Nanobody changes against an integrase arm-type DNA-binding domain

The binder covers a mostly helical face of the target, edged by loops and touched by one strand. The patch is mixed in character: leucines and small residues such as alanine, glycine and serine give it shallow greasy ground, while arginines and a lysine make its surroundings positively charged. The target is an integrase arm-type DNA-binding domain-containing protein from Rhodobacterales. The binder is a nanobody, a single antibody domain that reaches its target mainly through three loops, CDR1 to CDR3. Structures and binding effects here are all computed, not measured; they are plausible, but they remain predictions.

Target sequence: MPSLRLTRKSVDALPLTTAGQEFYRDDILRGFGVRVGTRSKVFFAEGQVDRQTKRVSIGRADVIAVDVARKRALGLLSAMAAGRDPSADRRALRS

Starting nanobody sequence: EVQLVESGGGVVQPGGSLRLSCVASRIDFSKHLMAWYRQTPGNQRDWLATILSSELKSYADSVKGRFTVSRDNAKNTVYLQMNSLRPEDTALYYCRDLYSKYWGQGTLVTVSS

Backbone model:
């Protein structure tokens, strides 16, 4: 899975796929990334909850700034590290 | 192998302040994501604050504005400055390196009049 420094410029430069999805990981914050499909790019946080990998969507790259998404990922990754599932805990979605 | 040692806990009156320290050994500290948690008996650990750099840190709503996380990479140390302490802040406080599985042993903070 490729990694690069996620910035507005680098995310904008990622080509949309012709089919399926491609995943790109941030080289600043491990666990933060962007999922690129045929029509959109969506930031995510990926961590372990009770030894299961969870990937939680943060927001579309055309709606939320990369820096804001990265800060939200900090909270999501931290909650998951403590055994919380962010999909069930609305506070983990706030930066 | 990473070892984490918390210190700075103690007994303090409501409204008081404490500064917690967490010293990490044998890692490239500057690239590691460090976080603070606290735990009361019978409950899960609650996340408080996370720091990668001075420009990339985040706080739980319950402590925002009262607690400040910082780091000194030359000393392999992360700090938690706790101001305006309340009785509900009484807990065992832990640091963690989120890029590893290691927890510190914890340091006890008691806020009591």
């Amino acid at each position: 899975m490729p990694s690069l420094r996620l910035t507005r410029k680098s995310v904008d430069a990622l080509p949309l796929t012709t089919a399926g999805q491609e995943f790109y990981r941030d080289d600043i914050l491990r666990g933060f990334g962007v999922r690129v499909g045929t029509r959109s790019k969506v930031f995510f946080a990926e961590g372990q909850v009770d030894r299961q990998t969870k990937r939680v969507s943060i927001g579309r790259a055309d709606v939320i700034a990369v820096d804001v998404a990265r800060k939200r990922a900090l909270g999501l990754l931290s909650a998951m590290a403590a055994g919380r599932d962010p999909s069930a805990d609305r506070r983990a979605l706030r930066s | 192998e990473v070892q984490l040692v918390e210190s700075g806990g103690g007994v303090v009156q409501p409204g008081g302040s404490l500064r917690l320290s967490c010293v990490a050994s044998r890692i490239d500290f500057s690239k590691h994501l460090m976080a603070w948690y606290r735990q009361t008996p019978g409950n899960q650990r609650d996340w408080l604050a996370t720091i990668l750099s001075s420009e990339l840190k985040s706080y739980a709503d319950s402590v925002k504005g009262r607690f400040t996380v910082s780091r000194d990479n030359a000393k392999n140390t992360v700090y938690l400055q706790m101001n305006s302490l309340r009785p509900e802040d009484t807990a065992l406080y832990y640091c963690r390196d989120l890029y590893s599985k290691y927890w510190g042993q914890g340091t006890l903070v008691t806020v009591s009049s």

Residues are numbered sequentially along each chain as shown. In the starting model, three framework residues of the binder join the loops at the interface. Tyr37 hydrogen-bonds to the backbone of target Ser78 and rests against Ser78 and Ala82, Asp46 forms a salt bridge with target Arg84, and Trp47 lies on Gly75 and Ser78 while hydrogen-bonding to Ser78. Each trial below is compared with the parent, the best design so far.

Trial 1 is L52F, in CDR2. In the parent, Leu52 makes a greasy contact with target Ile28. The L52F change is predicted to hurt binding, and badly, so the parent stays. The model finds no placement of the variant it can trust, which leaves no new contacts to read. Phe is also greasy, so the likelier problem is its larger, rigid ring.

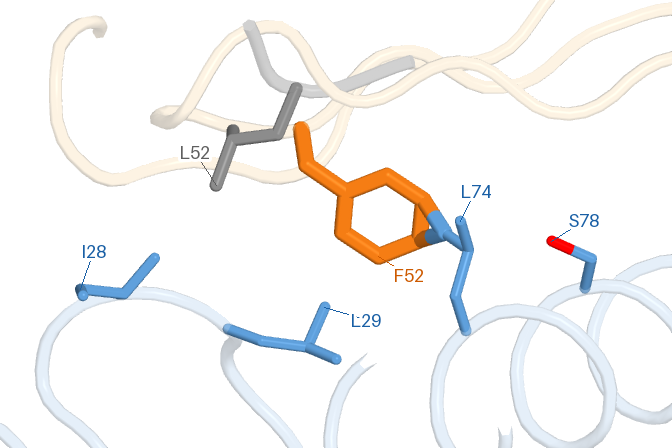
Close-up of L52F, with the old side chain gray, the new one orange and target residues Ile28, Leu29, Leu74 and Ser78 blue. The close-ups each come from a single predicted structure, whose polar contacts are dashed; the text counts only contacts that most of the models share.

Trial 2 is S58T, also in CDR2, where Ser58 sits against target Leu74. Judged against the parent, the S58T variant's hold on the target is predicted to be neither firmer nor looser, and the change is not kept. Thr58 still covers Leu74 and now reaches Lys71 too. Thr adds only one methyl group and keeps the hydroxyl, which probably explains the small effect.

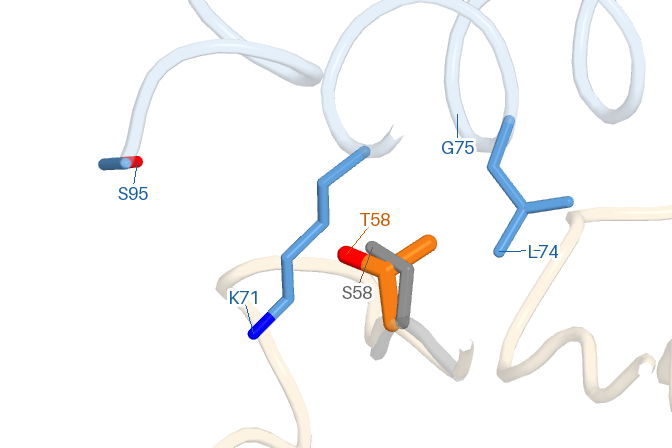
Close-up of S58T, with target residues Lys71, Leu74 and Gly75 among those drawn.

Trial 3 is L33F, in CDR1. Leu33 nestles against target Leu29 and Leu74. In our computational screen, L33F is predicted to weaken binding, by a clear margin, and the parent stands. The variant has no reliable modelled position, so its contacts are unknown. The bulk of the aromatic ring may be more than this spot takes.

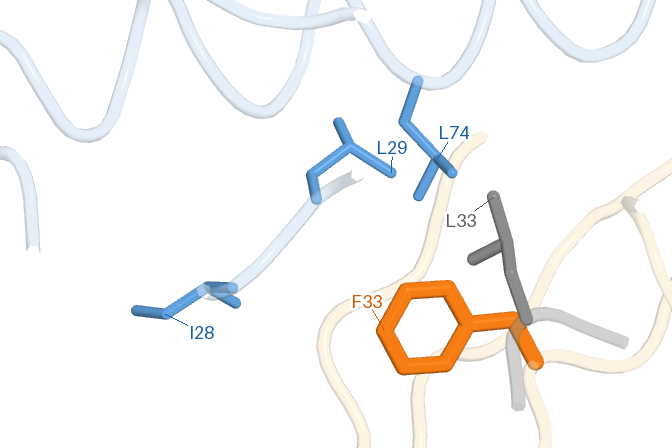
Close-up of L33F beside target residues Ile28, Leu29 and Leu74.

Trial 4 is L56N, in CDR2. Leu56 lies over target Leu74 and the side chain of Arg70. Provided L56N is present, the binder's hold on the target is expected to loosen greatly, so Leu56 is retained. No dependable interface emerges for the variant. A plausible reason is that Asn, being polar, is a poor partner for Leu74.

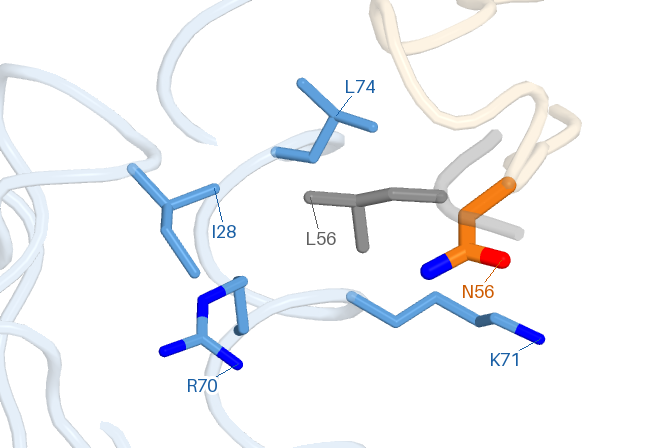
Close-up of L56N, with target residues Ile28, Arg70, Lys71 and Leu74 drawn.

Trial 5 is S100Y, in CDR3. Ser100 has no steady contact with the target. Flagging S100Y: probably much looser than the parent, on the computed ranking, and it is dropped. The model cannot place this variant with confidence either. Contacts don't explain the result; a large side chain replacing a very small one could disturb the loop itself.

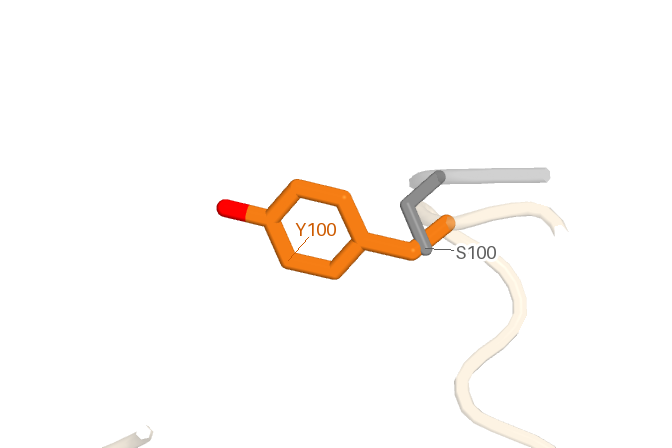
Close-up of S100Y, where no target residue is close enough to be drawn.

Trial 6 is Y99N, in CDR3. Tyr99 lies against target Arg30 and hydrogen-bonds to its backbone. In silico, the Y99N variant's affinity declines sharply relative to the parent, which is unchanged. The variant's position at the interface is unresolved. Asn is polar but much smaller and has no aromatic ring, so it probably cannot replace Tyr's coverage of Arg30.

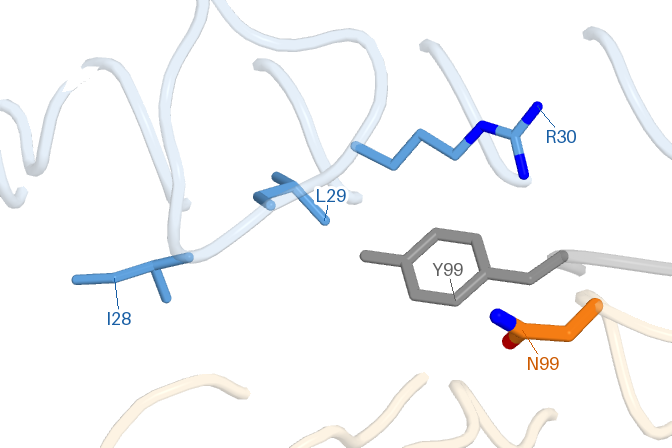
Close-up of Y99N beside target residues Ile28, Leu29 and Arg30.

Trial 7 is L98G, in CDR3, where Leu98 touches target Ser78. The L98G change is predicted to hurt binding severely, and Leu98 stays. There is no trustworthy model of the variant's contacts. Gly has no side chain to offer the target, and it also makes a loop more flexible; either could contribute.

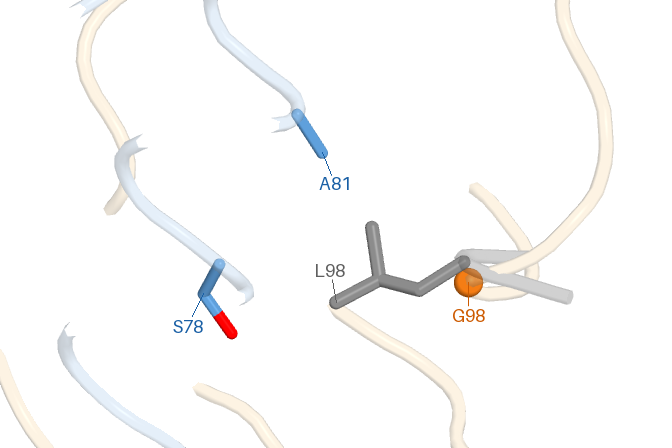
Close-up of L98G, with target residues Ser78 and Ala81 drawn.

Trial 8 is Y99I, replacing the same Tyr99 that holds Arg30 in the parent. Judged against the parent, the Y99I variant's hold on the target is predicted to be far looser, and the change is not adopted. Again the modelled interface is too uncertain to read. Ile is greasy, but it has neither the hydroxyl nor the ring of Tyr, a likely reason for the loss.

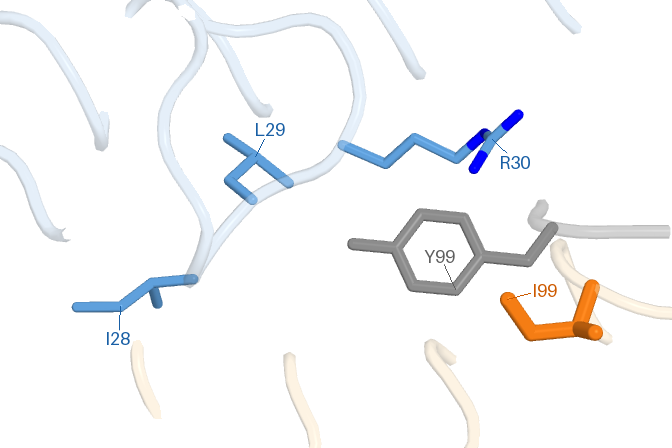
Close-up of Y99I beside target residues Ile28, Leu29 and Arg30.

Trial 9 is Y99S, at the same position and with the same Arg30 contacts at stake. In our computational screen, Y99S is predicted to weaken binding by a large margin, and Tyr99 remains. No new contacts can be assigned. Ser does carry a hydroxyl, but on a side chain probably too short to do the work of Tyr.

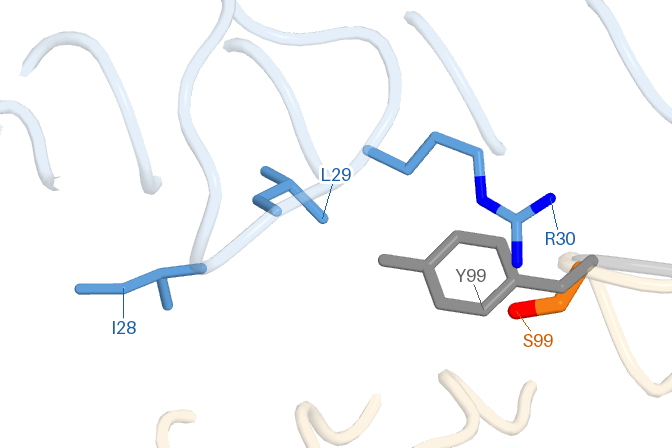
Close-up of Y99S laid onto the earlier design's pose, with target residues Ile28, Leu29 and Arg30 drawn.

Trial 10 is R96V, in CDR3. Arg96 rests on target Ala81 and hydrogen-bonds to its backbone. Provided R96V is present, the binder's hold on the target is expected to tighten, so R96V is carried forward in the new parent. Val96 itself has no steady contact, and the binder shifts: Leu52 gains Leu29, while the Asp46 salt bridge with Arg84, Trp47's contact with Gly75 and Leu98's with Ser78 all disappear. The contact list alone would not predict a gain. Removing a positive charge near a positively charged surface may help.

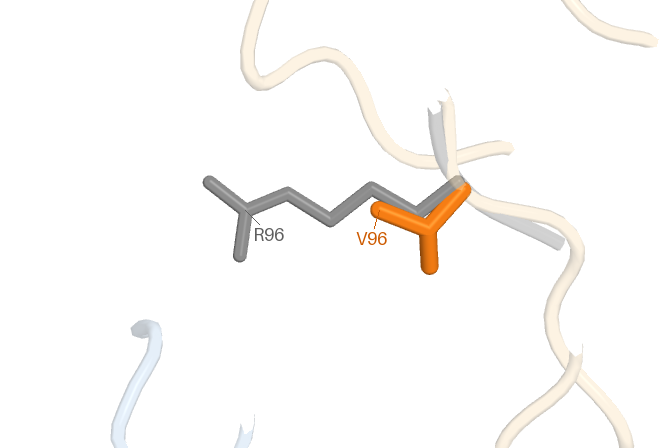
Close-up of R96V, with the old binder laid onto the new pose and no target residue close enough to be drawn.

Trial 11 is K101R, in CDR3, where Lys101 only grazes target Gln48. Flagging K101R: probably indistinguishable from the parent, as far as the predictions can tell, and it is left out. Arg101 forms a hydrogen bond with Gln48, but Thr50 loses its contact with Leu74. The positive charge is kept, and the gain and loss may roughly cancel.

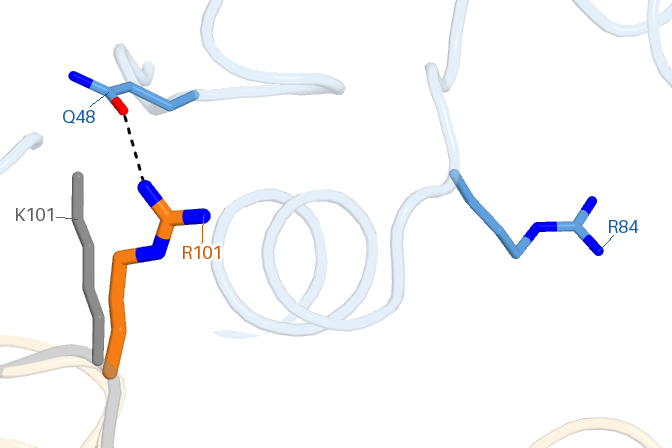
Close-up of K101R, with target residues Gln48 and Arg84 drawn.

Trial 12 is K57I, in CDR2. Lys57 comes only loosely near target Lys71 and Leu74. In silico, the K57I variant's affinity improves over the parent, and K57I joins R96V in the new parent. Ile57 has the same light contacts, and Leu56 gives up its touch on Lys71. A reasonable inference is that a greasy side chain suits Leu74, and avoids repelling Lys71, better than a charged Lys.

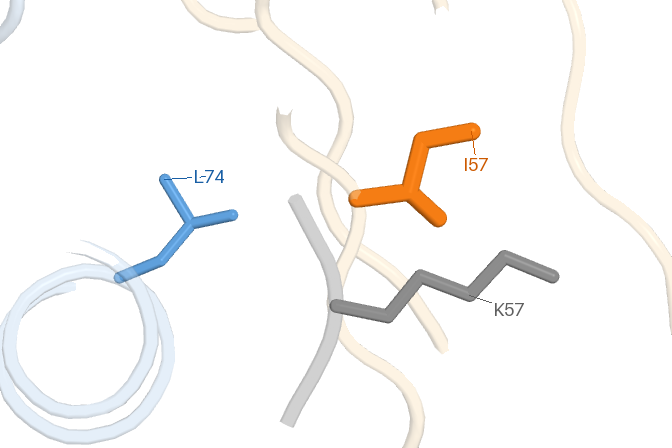
Close-up of K57I beside target residue Leu74.

Trial 13 is K101D. In this parent, Lys101 has no steady contact with the target. The K101D change is predicted to hurt binding badly, and Lys101 stays. Asp101 makes no steady contact either; the binder shifts, Leu98 gains Ala81 and Trp47 loses its hydrogen bond to Ser78. These differences hardly account for so large a drop. The reversal of charge is the main suspect.

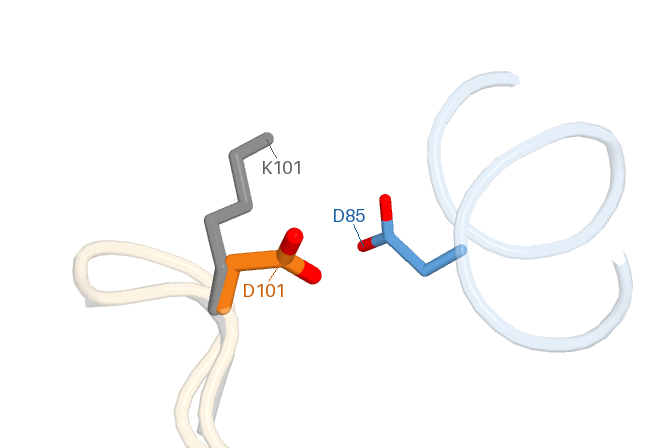
Close-up of K101D, with the old binder laid onto the new pose and target residue Asp85 drawn.

Trial 14 is Y99M, with Tyr99 still bonded to the backbone of Arg30 and lying against it. Judged against the parent, the Y99M variant's hold on the target is predicted to be much looser, and the change goes no further. Its placement is unclear. Met is long and greasy, yet lacks the hydroxyl and the aromatic ring, which probably matters here.

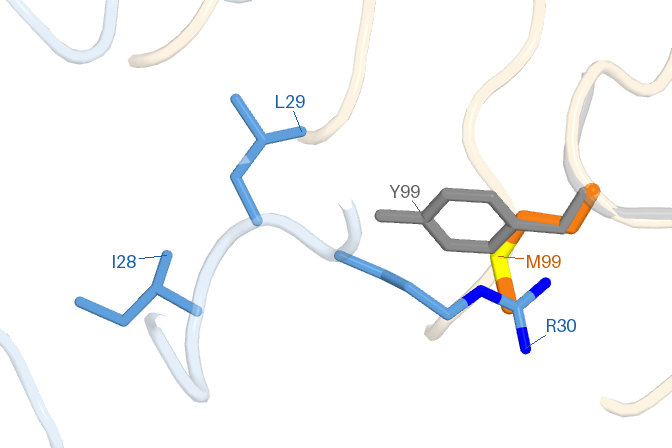
Close-up of Y99M laid onto the earlier design's pose, with target residues Ile28, Leu29 and Arg30 drawn.

Trial 15 is L33Y, where Leu33 now covers target Leu29. In our computational screen, L33Y is predicted to weaken binding greatly, and Leu33 is kept. Tyr33 still covers Leu29 and adds hydrogen bonds to the backbones of Ile28 and Arg30. However, the binder shifts: Leu98 gains Ser78, but Leu52 loses Leu29 and Tyr99 loses its hydrogen bond to Arg30. The larger Tyr seems to win its own bonds at its neighbors' expense.

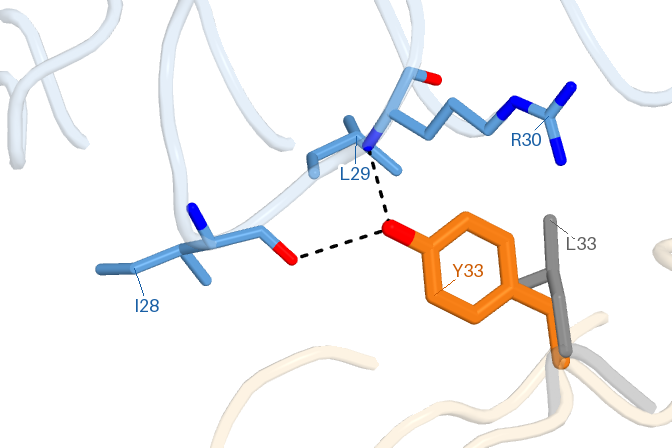
Close-up of L33Y, with the old binder laid onto the new pose and target residues Ile28, Leu29 and Arg30 drawn.

Trial 16 is T50I, in CDR2. Thr50 hydrogen-bonds to target Ser78. Provided T50I is present, the binder's hold on the target is expected to loosen severely, so Thr50 stays. The variant yields no contacts that can be relied on. Ile has no hydroxyl and cannot make that bond, a likely part of the cost.

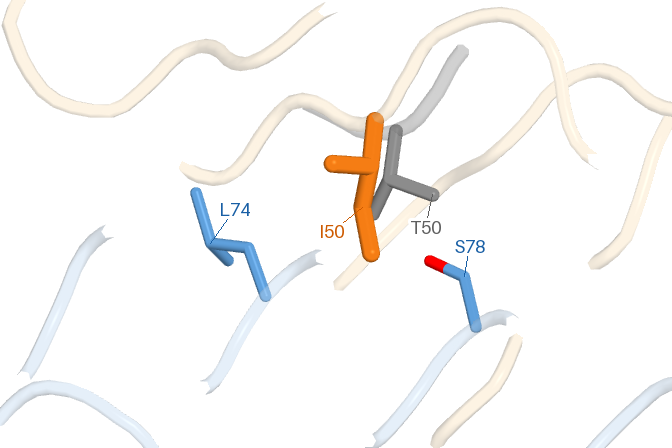
Close-up of T50I, with target residues Leu74 and Ser78 drawn.

Trial 17 is T50L, which puts the same hydrogen bond to Ser78 at stake. Flagging T50L: probably looser than the parent, a plain predicted loss, and it is rejected. Leu50 covers Leu74 and Ser78, and Trp47 picks up Ala81 and Ala82. Against that, Leu33 loses Leu29, and Tyr37 trades its bond to the Ser78 backbone for one to Ala81 and leaves Ala82. Extra greasy contact apparently doesn't repay the lost polar one.

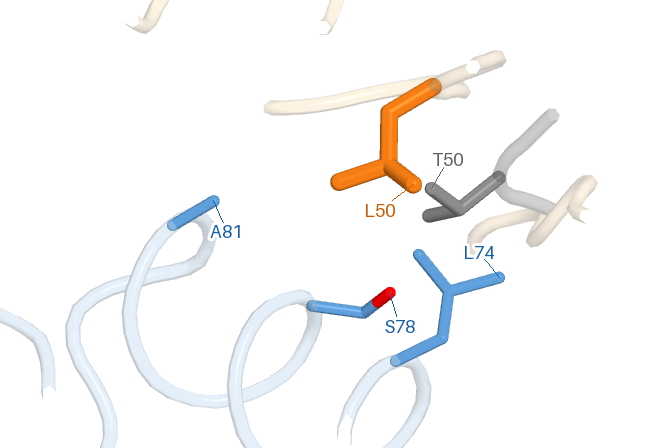
Close-up of T50L, with target residues Leu74, Ser78 and Ala81 drawn.

Trial 18 is Y99L, once more replacing the Tyr that holds Arg30. In silico, the Y99L variant's affinity declines steeply relative to the parent, and Tyr99 stays. The model gives no clear interface. Leu offers greasy bulk without a ring or hydroxyl, so the Tyr contacts probably go unreplaced.

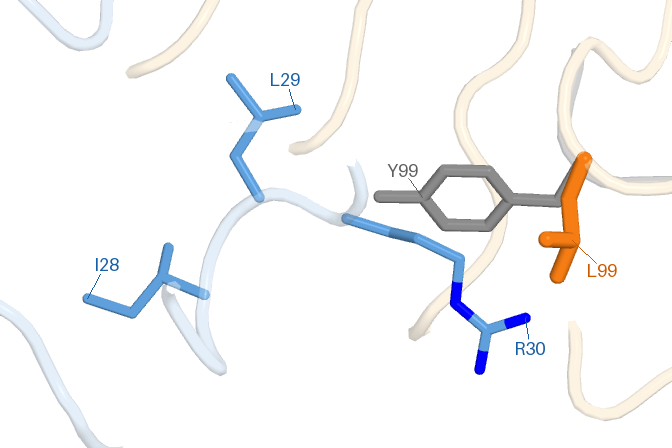
Close-up of Y99L beside target residues Ile28, Leu29 and Arg30.

Trial 19 is S58A, at the CDR2 position that sits against target Leu74. The S58A change is predicted to help binding, and it is carried forward. Ala58 keeps the contact with Leu74. Losing a hydroxyl beside a greasy leucine is a plausible reason, and it fits the neutral result for Thr, which retains one.

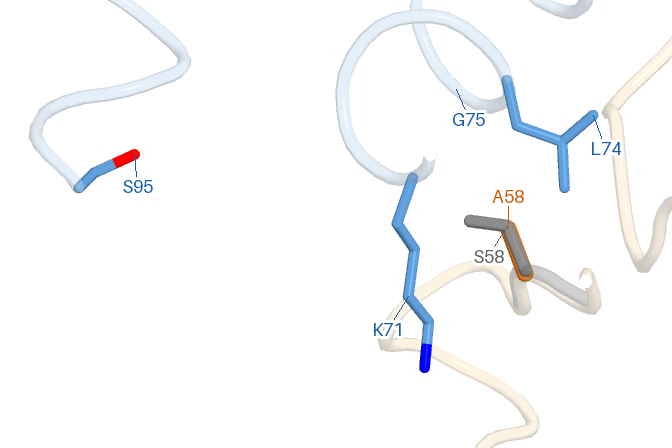
Close-up of S58A, with target residues Lys71, Leu74 and Gly75 among those drawn.

The overall best design is therefore R96V/K57I/S58A, predicted to bind far better than the start, through an interface modelled with moderate confidence.

Final nanobody sequence: EVQLVESGGGVVQPGGSLRLSCVASRIDFSKHLMAWYRQTPGNQRDWLATILSSELIAYADSVKGRFTVSRDNAKNTVYLQMNSLRPEDTALYYCVDLYSKYWGQGTLVTVSS

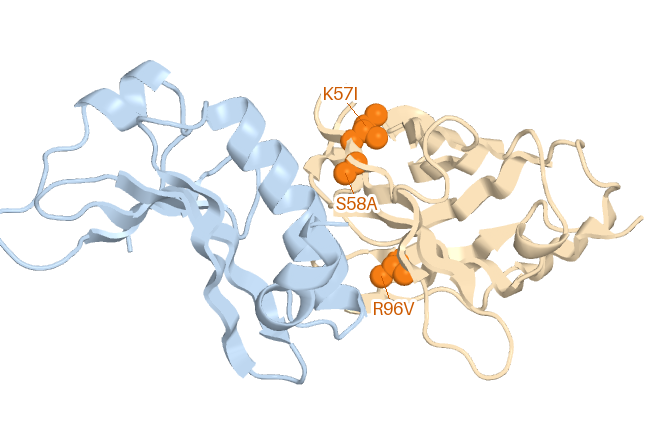
The whole final complex, with the target pale blue, the binder pale orange and the side chains that differ from the start shown as orange spheres.

What this target wants, as far as the predictions favor anything, is a compact greasy patch with a few well-placed polar contacts. Binder positions 33, 52 and 56 favor Leu, which covers target Ile28, Leu29, Leu74 and Arg70; aromatic rings at 33 and 52, and polar Asn at 56, are best avoided. Position 50 favors Thr, whose hydrogen bond to Ser78 was not made good by Ile or Leu. Position 99 favors Tyr: small polar and greasy replacements all fare far worse, though Phe is untested, so the ring and the hydroxyl can't be weighed separately. Tyr37 and Trp47 support the center of the interface around Ser78 and Ala82, but neither was varied.

Near Leu74, position 58 favors small, nonpolar Ala, and position 57 favors Ile over Lys. At position 96, Val is preferred to Arg despite the contacts lost, a reminder that more contacts need not mean a better prediction. Position 101 accepts Lys or Arg but not Asp. At the edge of the site, Gly at 98 and Tyr at 100 are poor choices, though both were tried only in the starting design, and Leu98 has no listed contact in the final model.